# A nanobody against a DUF2493 domain-containing protein

The starting design was a nanobody set against a DUF2493 domain-containing protein from Pseudomonadota, with CDR3 running alongside a target strand and CDR1 and CDR2 covering the adjacent surface.

Target sequence: MCARPVSERPFLRVLVTGSTTWDNPETIRRALSQLPPHSVIVTGDTPGADACAIAVATGLGLTVQRMKKNRADQRAFPGEAWRGLNERMLATGIDLVLAFHADYGQPGCARGTVHMVELAGKSGTEVRIFRT

Starting nanobody: EVQLVESGGGLVQPGGSLRLSCAASGFTFSRASMSWVRQAPGKGLEWIGRIFKSGVVDYNPSLKSLVTISRDNSKNTLYLQMNSLRAEDTATYYCARVGIVVEPSSPLGEYYWGQGTTVTVSS

A model of the two together, with the target as the first chain:
């Protein structure tokens, strides 16, 4: 019976995004350590939040799926290939977005994170945002 | 237009059980994270738990043994099963569609709330 959730939890697929200058792995560790076992972390491959998340997730035994900008992203969004990457990451089937960016909410700041939050909102995907 | 309508509240004796329902419309229920929250008389909001579109549930640790959250996407309905009820569980219970939560760790960043259903636990 599909309607009985659960003495056992399925996996979450969790997208991590944020600042390329994020340097506090403990915030990421606290967020990821609460996830069910065998959850999958989807992230880009830039410094900062992505790199911290990869290291933290690996230490916690979580699966990491790294994704990179590609030529199709660059063609679709000249000069802004990160938009295409954001779309492709969400399209992999994301339950939760975790965003780590100290400047989120300041005008003109955190453009990639703001874009991810906008995309997640359109798809109904939950977002948690950490500024510290 | 988003609507959330809770039902199933009422008077229940201590030790009893109750199942609350939340009928959702105006959005794609199967894609949304949903939450239950309660407010006891004279107190602040207390988060009960959240269910993701995948069916995974994240409970308030202090309530985890007392409650079960489930969803039926074919009926656009969220459920809260409560067992072993005590007087301190007397509250108005709300469902919410979860969206964006900004630090600190409050899970109450929902955009849309129901009007609530009242549960009174009393002899």
């Amino acid at each position: 019976m599909c309607a009985r959730p659960v003495s056992e939890r399925p996996f979450l697929r969790v997208l991590v995004t944020g600042s390329t200058t994020w340097d506090n792995p403990e915030t990421i560790r606290r967020a990821l350590s609460q996830l069910p076992p065998h959850s999958v972390i989807v992230t880009g491959d830039t410094p900062g939040a992505d790199a911290c998340a990869i290291a933290v997730a690996t230490g916690l035994g979580l699966t990491v799926q790294r994704m990179k900008k590609n030529r199709a992203d660059q063609r679709a969004f000249p000069g802004e290939a990160w938009r295409g990457l954001n779309e492709r990451m969400l399209a992999t089937g994301i339950d939760l977005v975790l965003a780590f960016h100290a400047d989120y909410g300041q005008p003109g700041c955190a453009r990639g994170t703001v874009h991810m939050v906008e995309l997640a909102g359109k798809s109904g995907t939950e977002v948690r945002i950490f500024r510290t | 237009e988003v609507q959330l309508v809770e039902s199933g509240g009422g008077l229940v004796q201590p030790g009893g059980s109750l199942r609350l329902s939340c009928a959702a419309s105006g959005f794609t229920f199967s894609r949304a994270s949903m939450s239950w929250v309660r407010q006891a008389p004279g107190k602040g909001l207390e988060w009960i738990g959240r269910i993701f579109k995948s069916g995974v549930v994240d409970y308030n640790p202090s309530l985890k043994s007392l409650v079960t959250i489930s969803r039926d996407n074919s009926k656009n309905t969220l459920y809260l099963q409560m067992n072993s009820l005590r007087a301190e569980d007397t509250a108005t219970y709300y469902c919410a569609r979860v969206g964006i939560v900004v630090e600190p760790s409050s899970p109450l960043g929902e955009y849309y709330w129901g009007q609530g259903t009242t549960v009174t636990v009393s002899s």

Numbering is sequential along each chain and follows no antibody scheme. Every structure and outcome here reflects a prediction of the interface, and none was measured at the bench.

In CDR3, Gly99, Val101 and Glu103 made backbone hydrogen bonds to target Val127 and Ile129, much as neighbouring strands do in a sheet. Binder Phe52 and Val56 covered a hydrophobic patch around target Leu12. Binder Ser33 and Arg50 engaged target Glu126, and Ser54 hydrogen-bonded to target Asp95. Each trial applied one or more swaps to the parent, the best design up to that point.

## The acidic residues and the neighbouring strand

Trial 1 was Ser33Asp + Glu103Ser. Ser33 had hydrogen-bonded to target Glu126, while Glu103 had paired with the backbone of target Ile129 and rested on Phe130. The pair was predicted to be deleterious, and no reliable pose emerged. Repulsion between Asp33 and target Glu126 was a plausible cause, though a serine at 103 would also cover less of the target's aromatic ring.

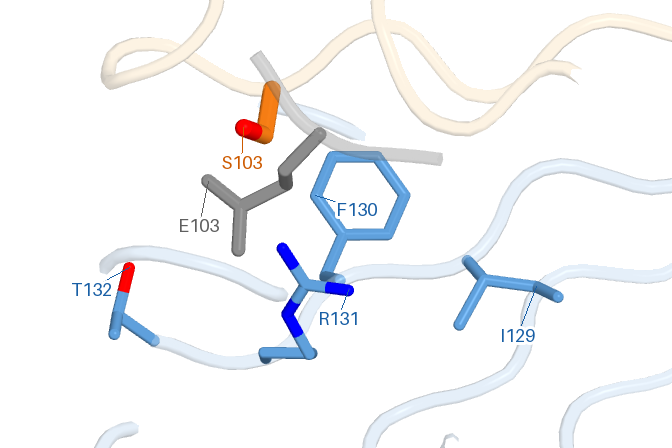
Glu103Ser beside target Ile129, Phe130 and Arg131, with the old side chain gray, the new one orange and target residues blue. The close-ups each come from a single predicted structure, whose polar contacts are dashed; a bond that most other predictions lack is treated as absent in the text.

Trial 2 combined Arg31Leu + Phe52His + Ser54Lys. Arg31 had grazed target Ser123 and Gly124, Phe52 had covered target Leu12 and Leu96, and Ser54 had bonded to target Asp95. This too was predicted to be deleterious. The nanobody could not be placed with confidence, but a polar histidine may have suited the leucines poorly, and lysine may have been too long to replace the serine's bond.

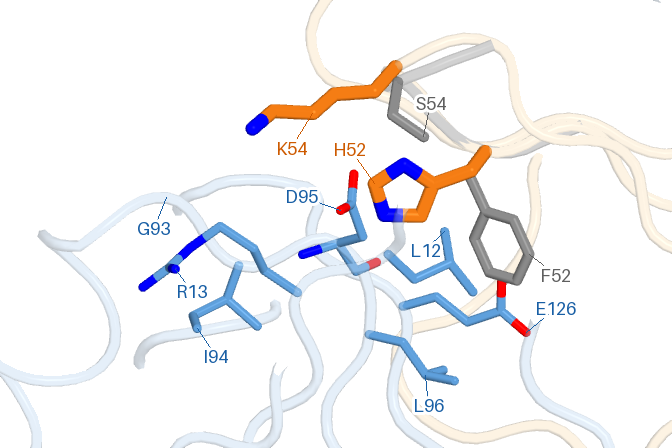
Ser54Lys and Phe52His laid onto the parent's pose, near target Leu12, Asp95 and Leu96.

In trial 3, Arg31Ser + Val101Thr + Pro104Gly changed that same peripheral arginine, a valine paired with target Val127 and Ile129, and a proline with no lasting contact. The set was predicted to be beneficial and became the parent. Thr101 kept the backbone bonds, as befits a strand-favouring residue, and Ser31 only brushed the target's 123–125 loop. These nearly unchanged contacts did not explain the gain or single out a swap.

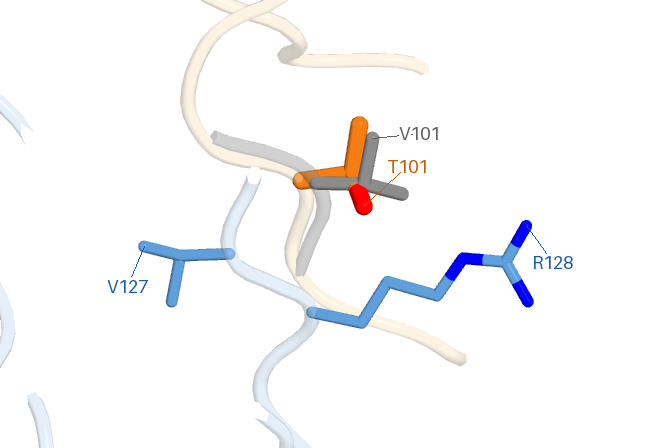
Val101Thr beside target Val127 and Arg128.

Trial 4 introduced Phe52Leu + Lys53Leu + Val98Ile. Phe52 had lain against target Leu12, Asp95 and Leu96, Lys53 had skimmed target residues 93–95, and Val98 had touched target Glu126. The result was predicted to be strongly deleterious, with no dependable pose. Losing the broad aromatic face may have mattered, although the other swaps could have contributed.

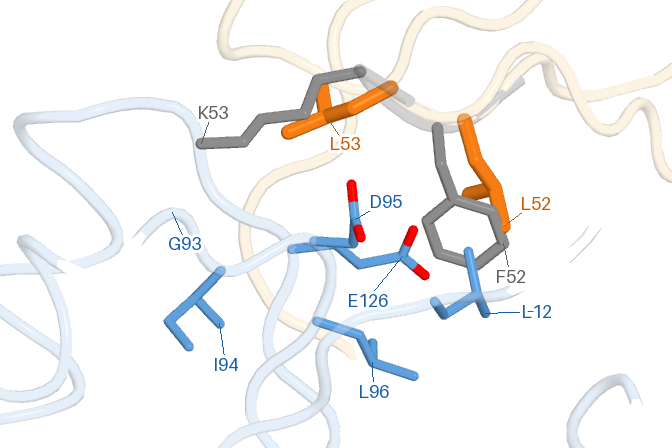
Phe52Leu and Lys53Leu near target Leu12, Ile94, Asp95 and Leu96.

Trial 5 was Ile100Tyr + Glu103Tyr. Ile100 had contacted target Val117, Val127 and Ile129, and Glu103 had met target Ile129 and Phe130. The change was predicted to be neutral, so the parent stayed. Tyr100 retained both valine contacts and Tyr103 added target Arg128, while Ser33 lost its hydrogen bond and Phe52 left target Leu96. Gains and losses may have cancelled around an intact backbone pairing.

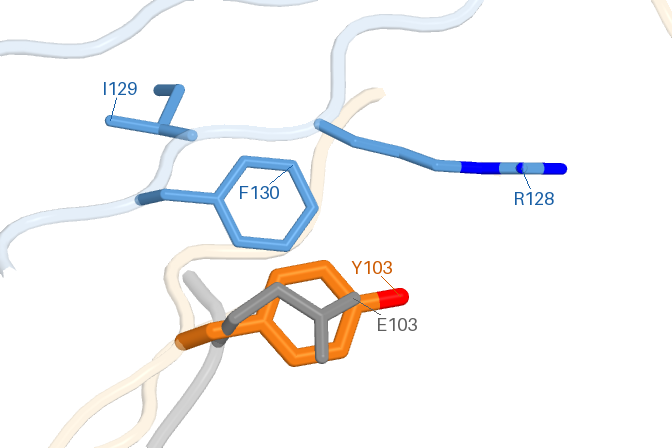
Glu103Tyr against target Arg128, Ile129 and Phe130.

## The salt bridge and the rim

Trial 6, Arg50Lys, altered a residue that formed a salt bridge with target Glu126 but also lay near the like charge of target Arg128. It was predicted to be neutral. Lysine kept the bridge without that close approach, suggesting that either cation could serve.

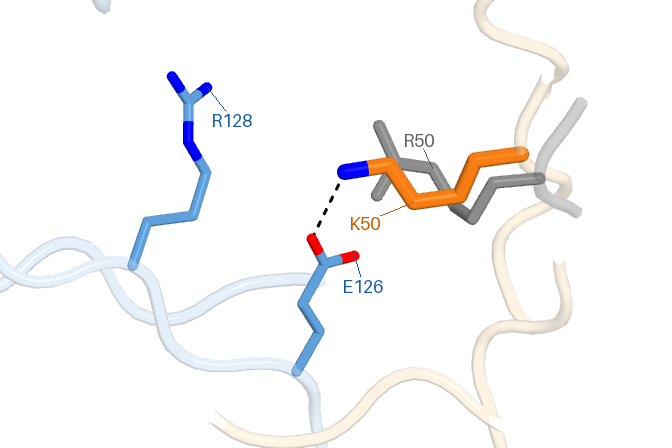
Arg50Lys near target Glu126 and Arg128.

Arg50Gly, in trial 7, removed the same bridging side chain altogether and was also predicted to be neutral. Gly50 made no lasting contact, and Ser33 lost its bond to target Glu126. The bridge apparently contributed little overall, perhaps because desolvation and nearby positive charge offset the attraction.

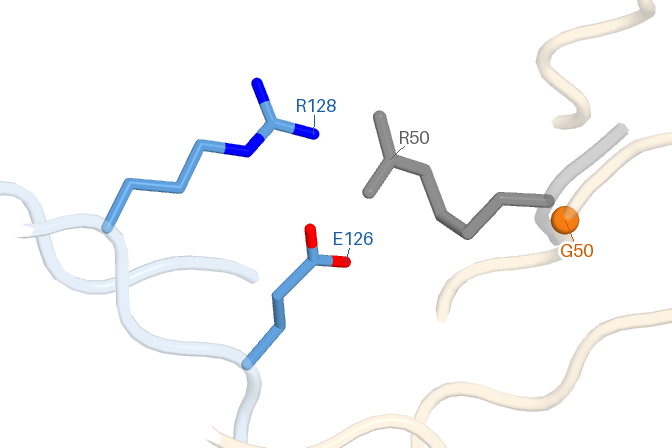
Arg50Gly with target Glu126 and Arg128.

Trial 8 made the swap Asp58Trp where the aspartate had no regular target partner. The prediction was neutral. Trp58 reached target Leu12, Leu35 and Pro36, but Phe52 lost target Leu96, so the added packing may have come at the expense of existing fit.

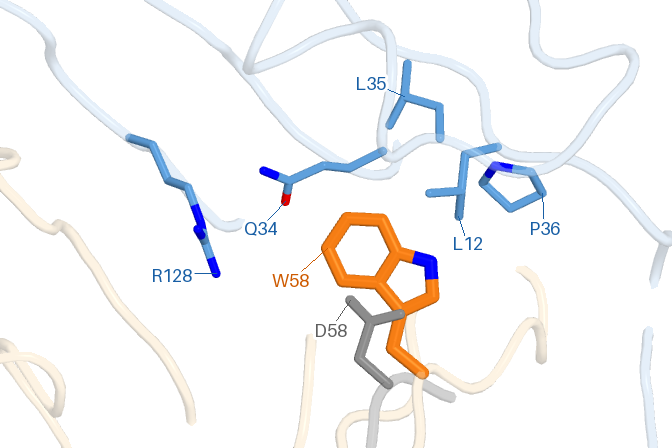
Asp58Trp near target Leu12, Leu35 and Pro36.

In trial 9, Ser31Asp replaced a serine lightly touching target Ser123, Gly124 and Thr125. This was predicted to be neutral. Aspartate made the same glancing contacts, and its charge probably remained in solvent.

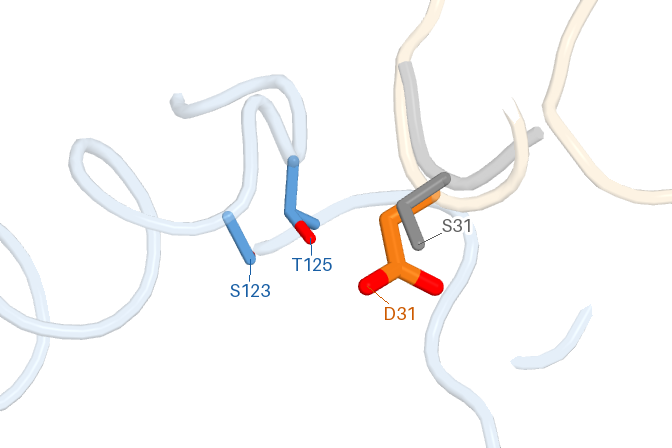
Ser31Asp beside target Ser123 and Thr125.

## The paired strand and the surrounding loops

Trial 10 was Ile100Leu + Thr101Val. Ile100 had sat against target Val117, Val127 and Ile129, and Thr101 had made backbone bonds to the latter two. The pair was predicted to be neutral. All those contacts survived and Val101 also touched target Arg128, although Ser33 lost its hydrogen bond. This stretch seemed to accept side chains of similar size.

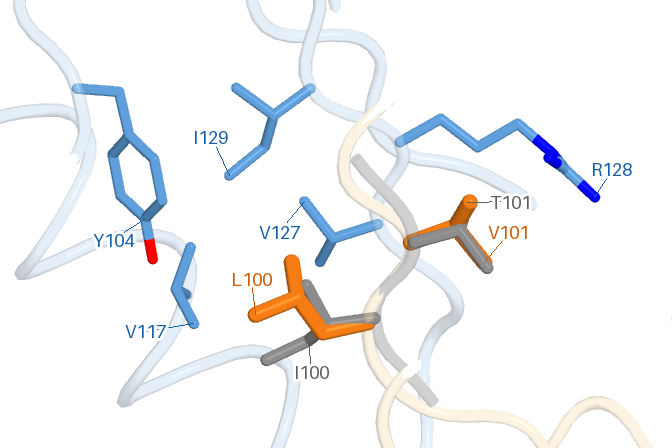
Ile100Leu and Thr101Val among target Val117, Val127, Arg128 and Ile129.

Trial 11, Phe52Trp + Gly99Phe, enlarged both the ring over target Leu12, Asp95 and Leu96 and the glycine paired with target Val127. It was predicted to be deleterious and left the pose uncertain. Extra bulk at either site could have crowded the interface.

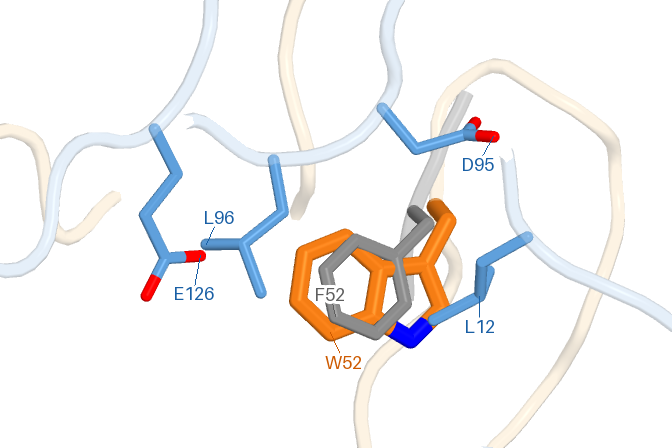
Phe52Trp near target Leu12, Asp95, Leu96 and Glu126.

Trial 12 brought Gly55Ser + Tyr111Asp, at two positions without persistent target contact. The pair was predicted to be strongly beneficial and was carried forward. Neither new residue engaged the target, while Lys53 settled against target Asp95 and Val102 left target Arg131. Those shifts hardly explained so large a gain, though an effect on loop conformation was possible.

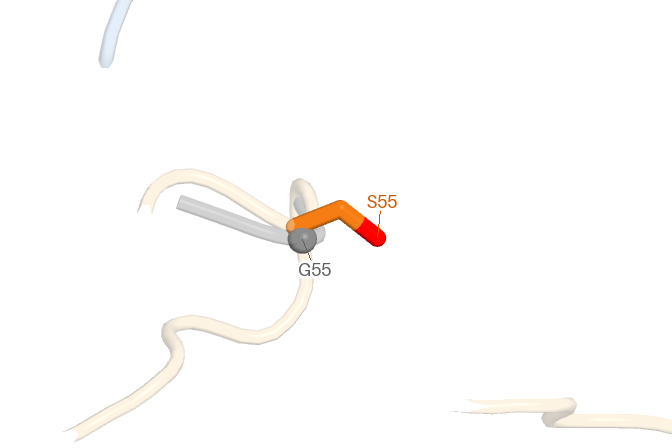
Gly55Ser, with no target residue near enough to draw.

Trial 13 combined Phe52Leu + Asp58Ser + Thr101Pro. Phe52 had covered its usual patch, Asp58 had no stable partner, and Thr101 had paired with target Val127 and Ile129 while touching Arg128. The combination was predicted to be strongly deleterious, and no trustworthy pose resulted. Proline lacks the amide hydrogen used in strand pairing, making it a likely culprit, but leucine at 52 had now appeared in two large losses.

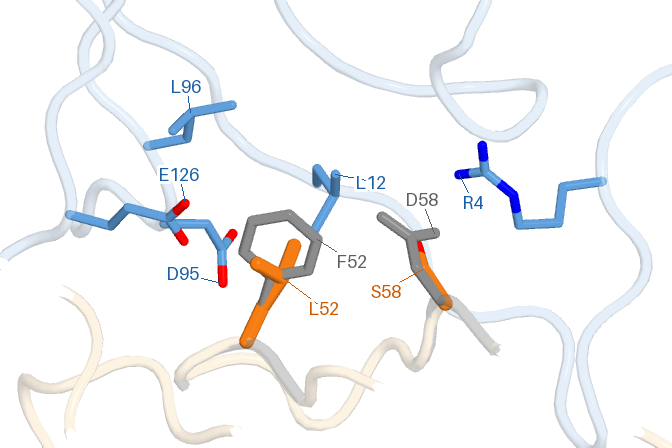
Phe52Leu and Asp58Ser laid onto the parent's pose, with target Leu12, Asp95 and Leu96.

In trial 14, Gly109Ala added a methyl group at a CDR3 position with no sustained target contact. Predicted to be beneficial, it joined the parent. Ala109 found no partner either, but Val102 regained target Arg131 and Ile100 lost target Ile129. Alanine may have restricted the loop's flexibility, as the contacts alone offered no clear reason.

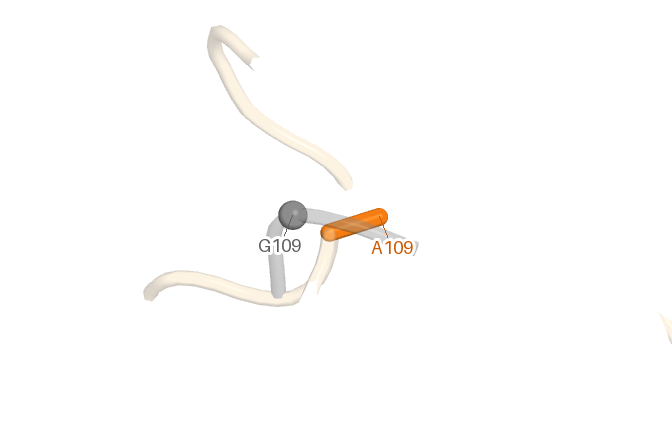
Gly109Ala, with no target residue close enough to show.

## CDR1 and the centre of the interface

Trial 15 was Ala32Tyr + Ser33Asn. Ala32 had only just reached target Gly124, and Ser33 had bonded to target Glu126. The pair was predicted to be beneficial and gave the next parent. Tyr32 lay against target Gly124, while Asn33 bonded to both target Glu126 and the backbone of Asp95. Binder Lys53 traded its packing on target Asp95 for hydrogen bonds to Thr125 and the Ile94 backbone. A ring over exposed glycine and an amide linking two target loops both made chemical sense, but neither was tested alone.

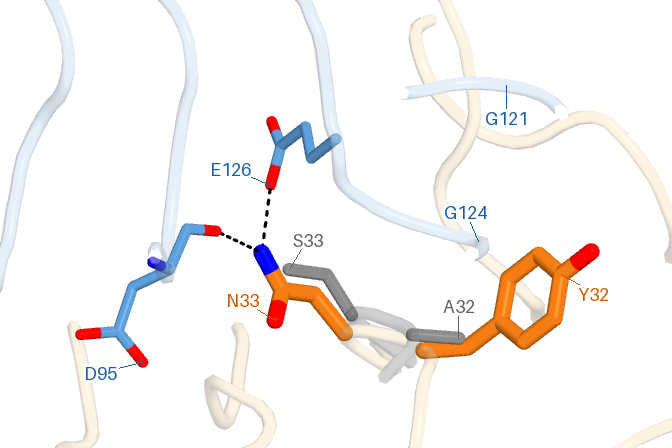
Ser33Asn and Ala32Tyr near target Asp95, Gly124 and Glu126.

Trial 16, Gly99His, gave a side chain to the glycine paired with target Val127. The swap was predicted to be deleterious. His99 kept the backbone bond and touched target Gly121, but neighbouring Ile100 lost target Val117. The ring may have nudged CDR3 away from that hydrophobic contact on the helix.

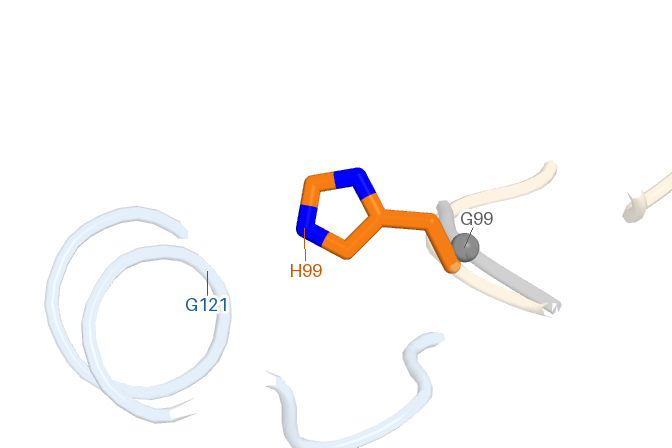
Gly99His beside target Gly121.

Trial 17 paired Phe52Lys + Thr101Phe. Phe52 had rested on target Leu12 and Asp95, and Thr101 had bonded to the backbones of target Val127 and Ile129. The outcome was predicted to be strongly deleterious, with no well-defined pose. Lysine may have been a poor cover for the leucine, or the new ring may have crowded the paired strands.

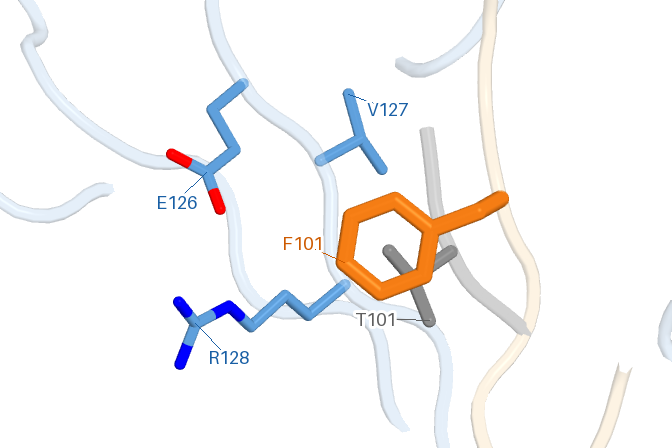
Thr101Phe beside target Glu126, Val127 and Arg128.

## The whole interface

The best design came from trial 15 and carried Arg31Ser + Ala32Tyr + Ser33Asn + Gly55Ser + Val101Thr + Pro104Gly + Gly109Ala + Tyr111Asp. Together these swaps were predicted to be strongly beneficial relative to the start, and the interface was modelled with confidence.

Final nanobody: EVQLVESGGGLVQPGGSLRLSCAASGFTFSSYNMSWVRQAPGKGLEWIGRIFKSSVVDYNPSLKSLVTISRDNSKNTLYLQMNSLRAEDTATYYCARVGITVEGSSPLAEDYWGQGTTVTVSS

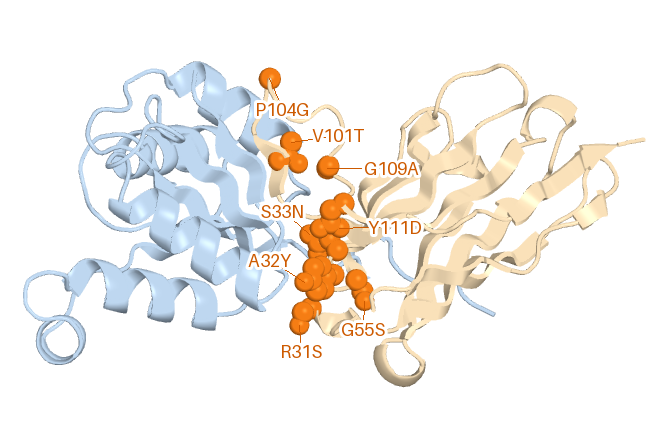
The final complex, with the target pale blue, the binder pale orange and side chains that differ from the start as orange spheres.

The predictions favoured a CDR3 whose backbone at 99, 101 and 103 paired with target Val127 and Ile129, with glycine at 99, a hydrophobic residue at 100 reaching target Val117, and threonine or valine at 101. They also favoured keeping Phe52 and Val56 over the target's Leu12 patch, with Tyr32 on target Gly124 and neutral hydrogen-bond donors, Asn33 and Ser54, facing target Asp95 and Glu126. Away from direct contact, Ala109 and the combination of Ser55 and Asp111 were preferred, whereas the Arg50 salt bridge appeared dispensable.

The predictions argued against bulk at binder position 99. An acid at 33, proline or phenylalanine at 101, and every tested replacement of Phe52 also accompanied losses, though always alongside other swaps, so those warnings were less certain.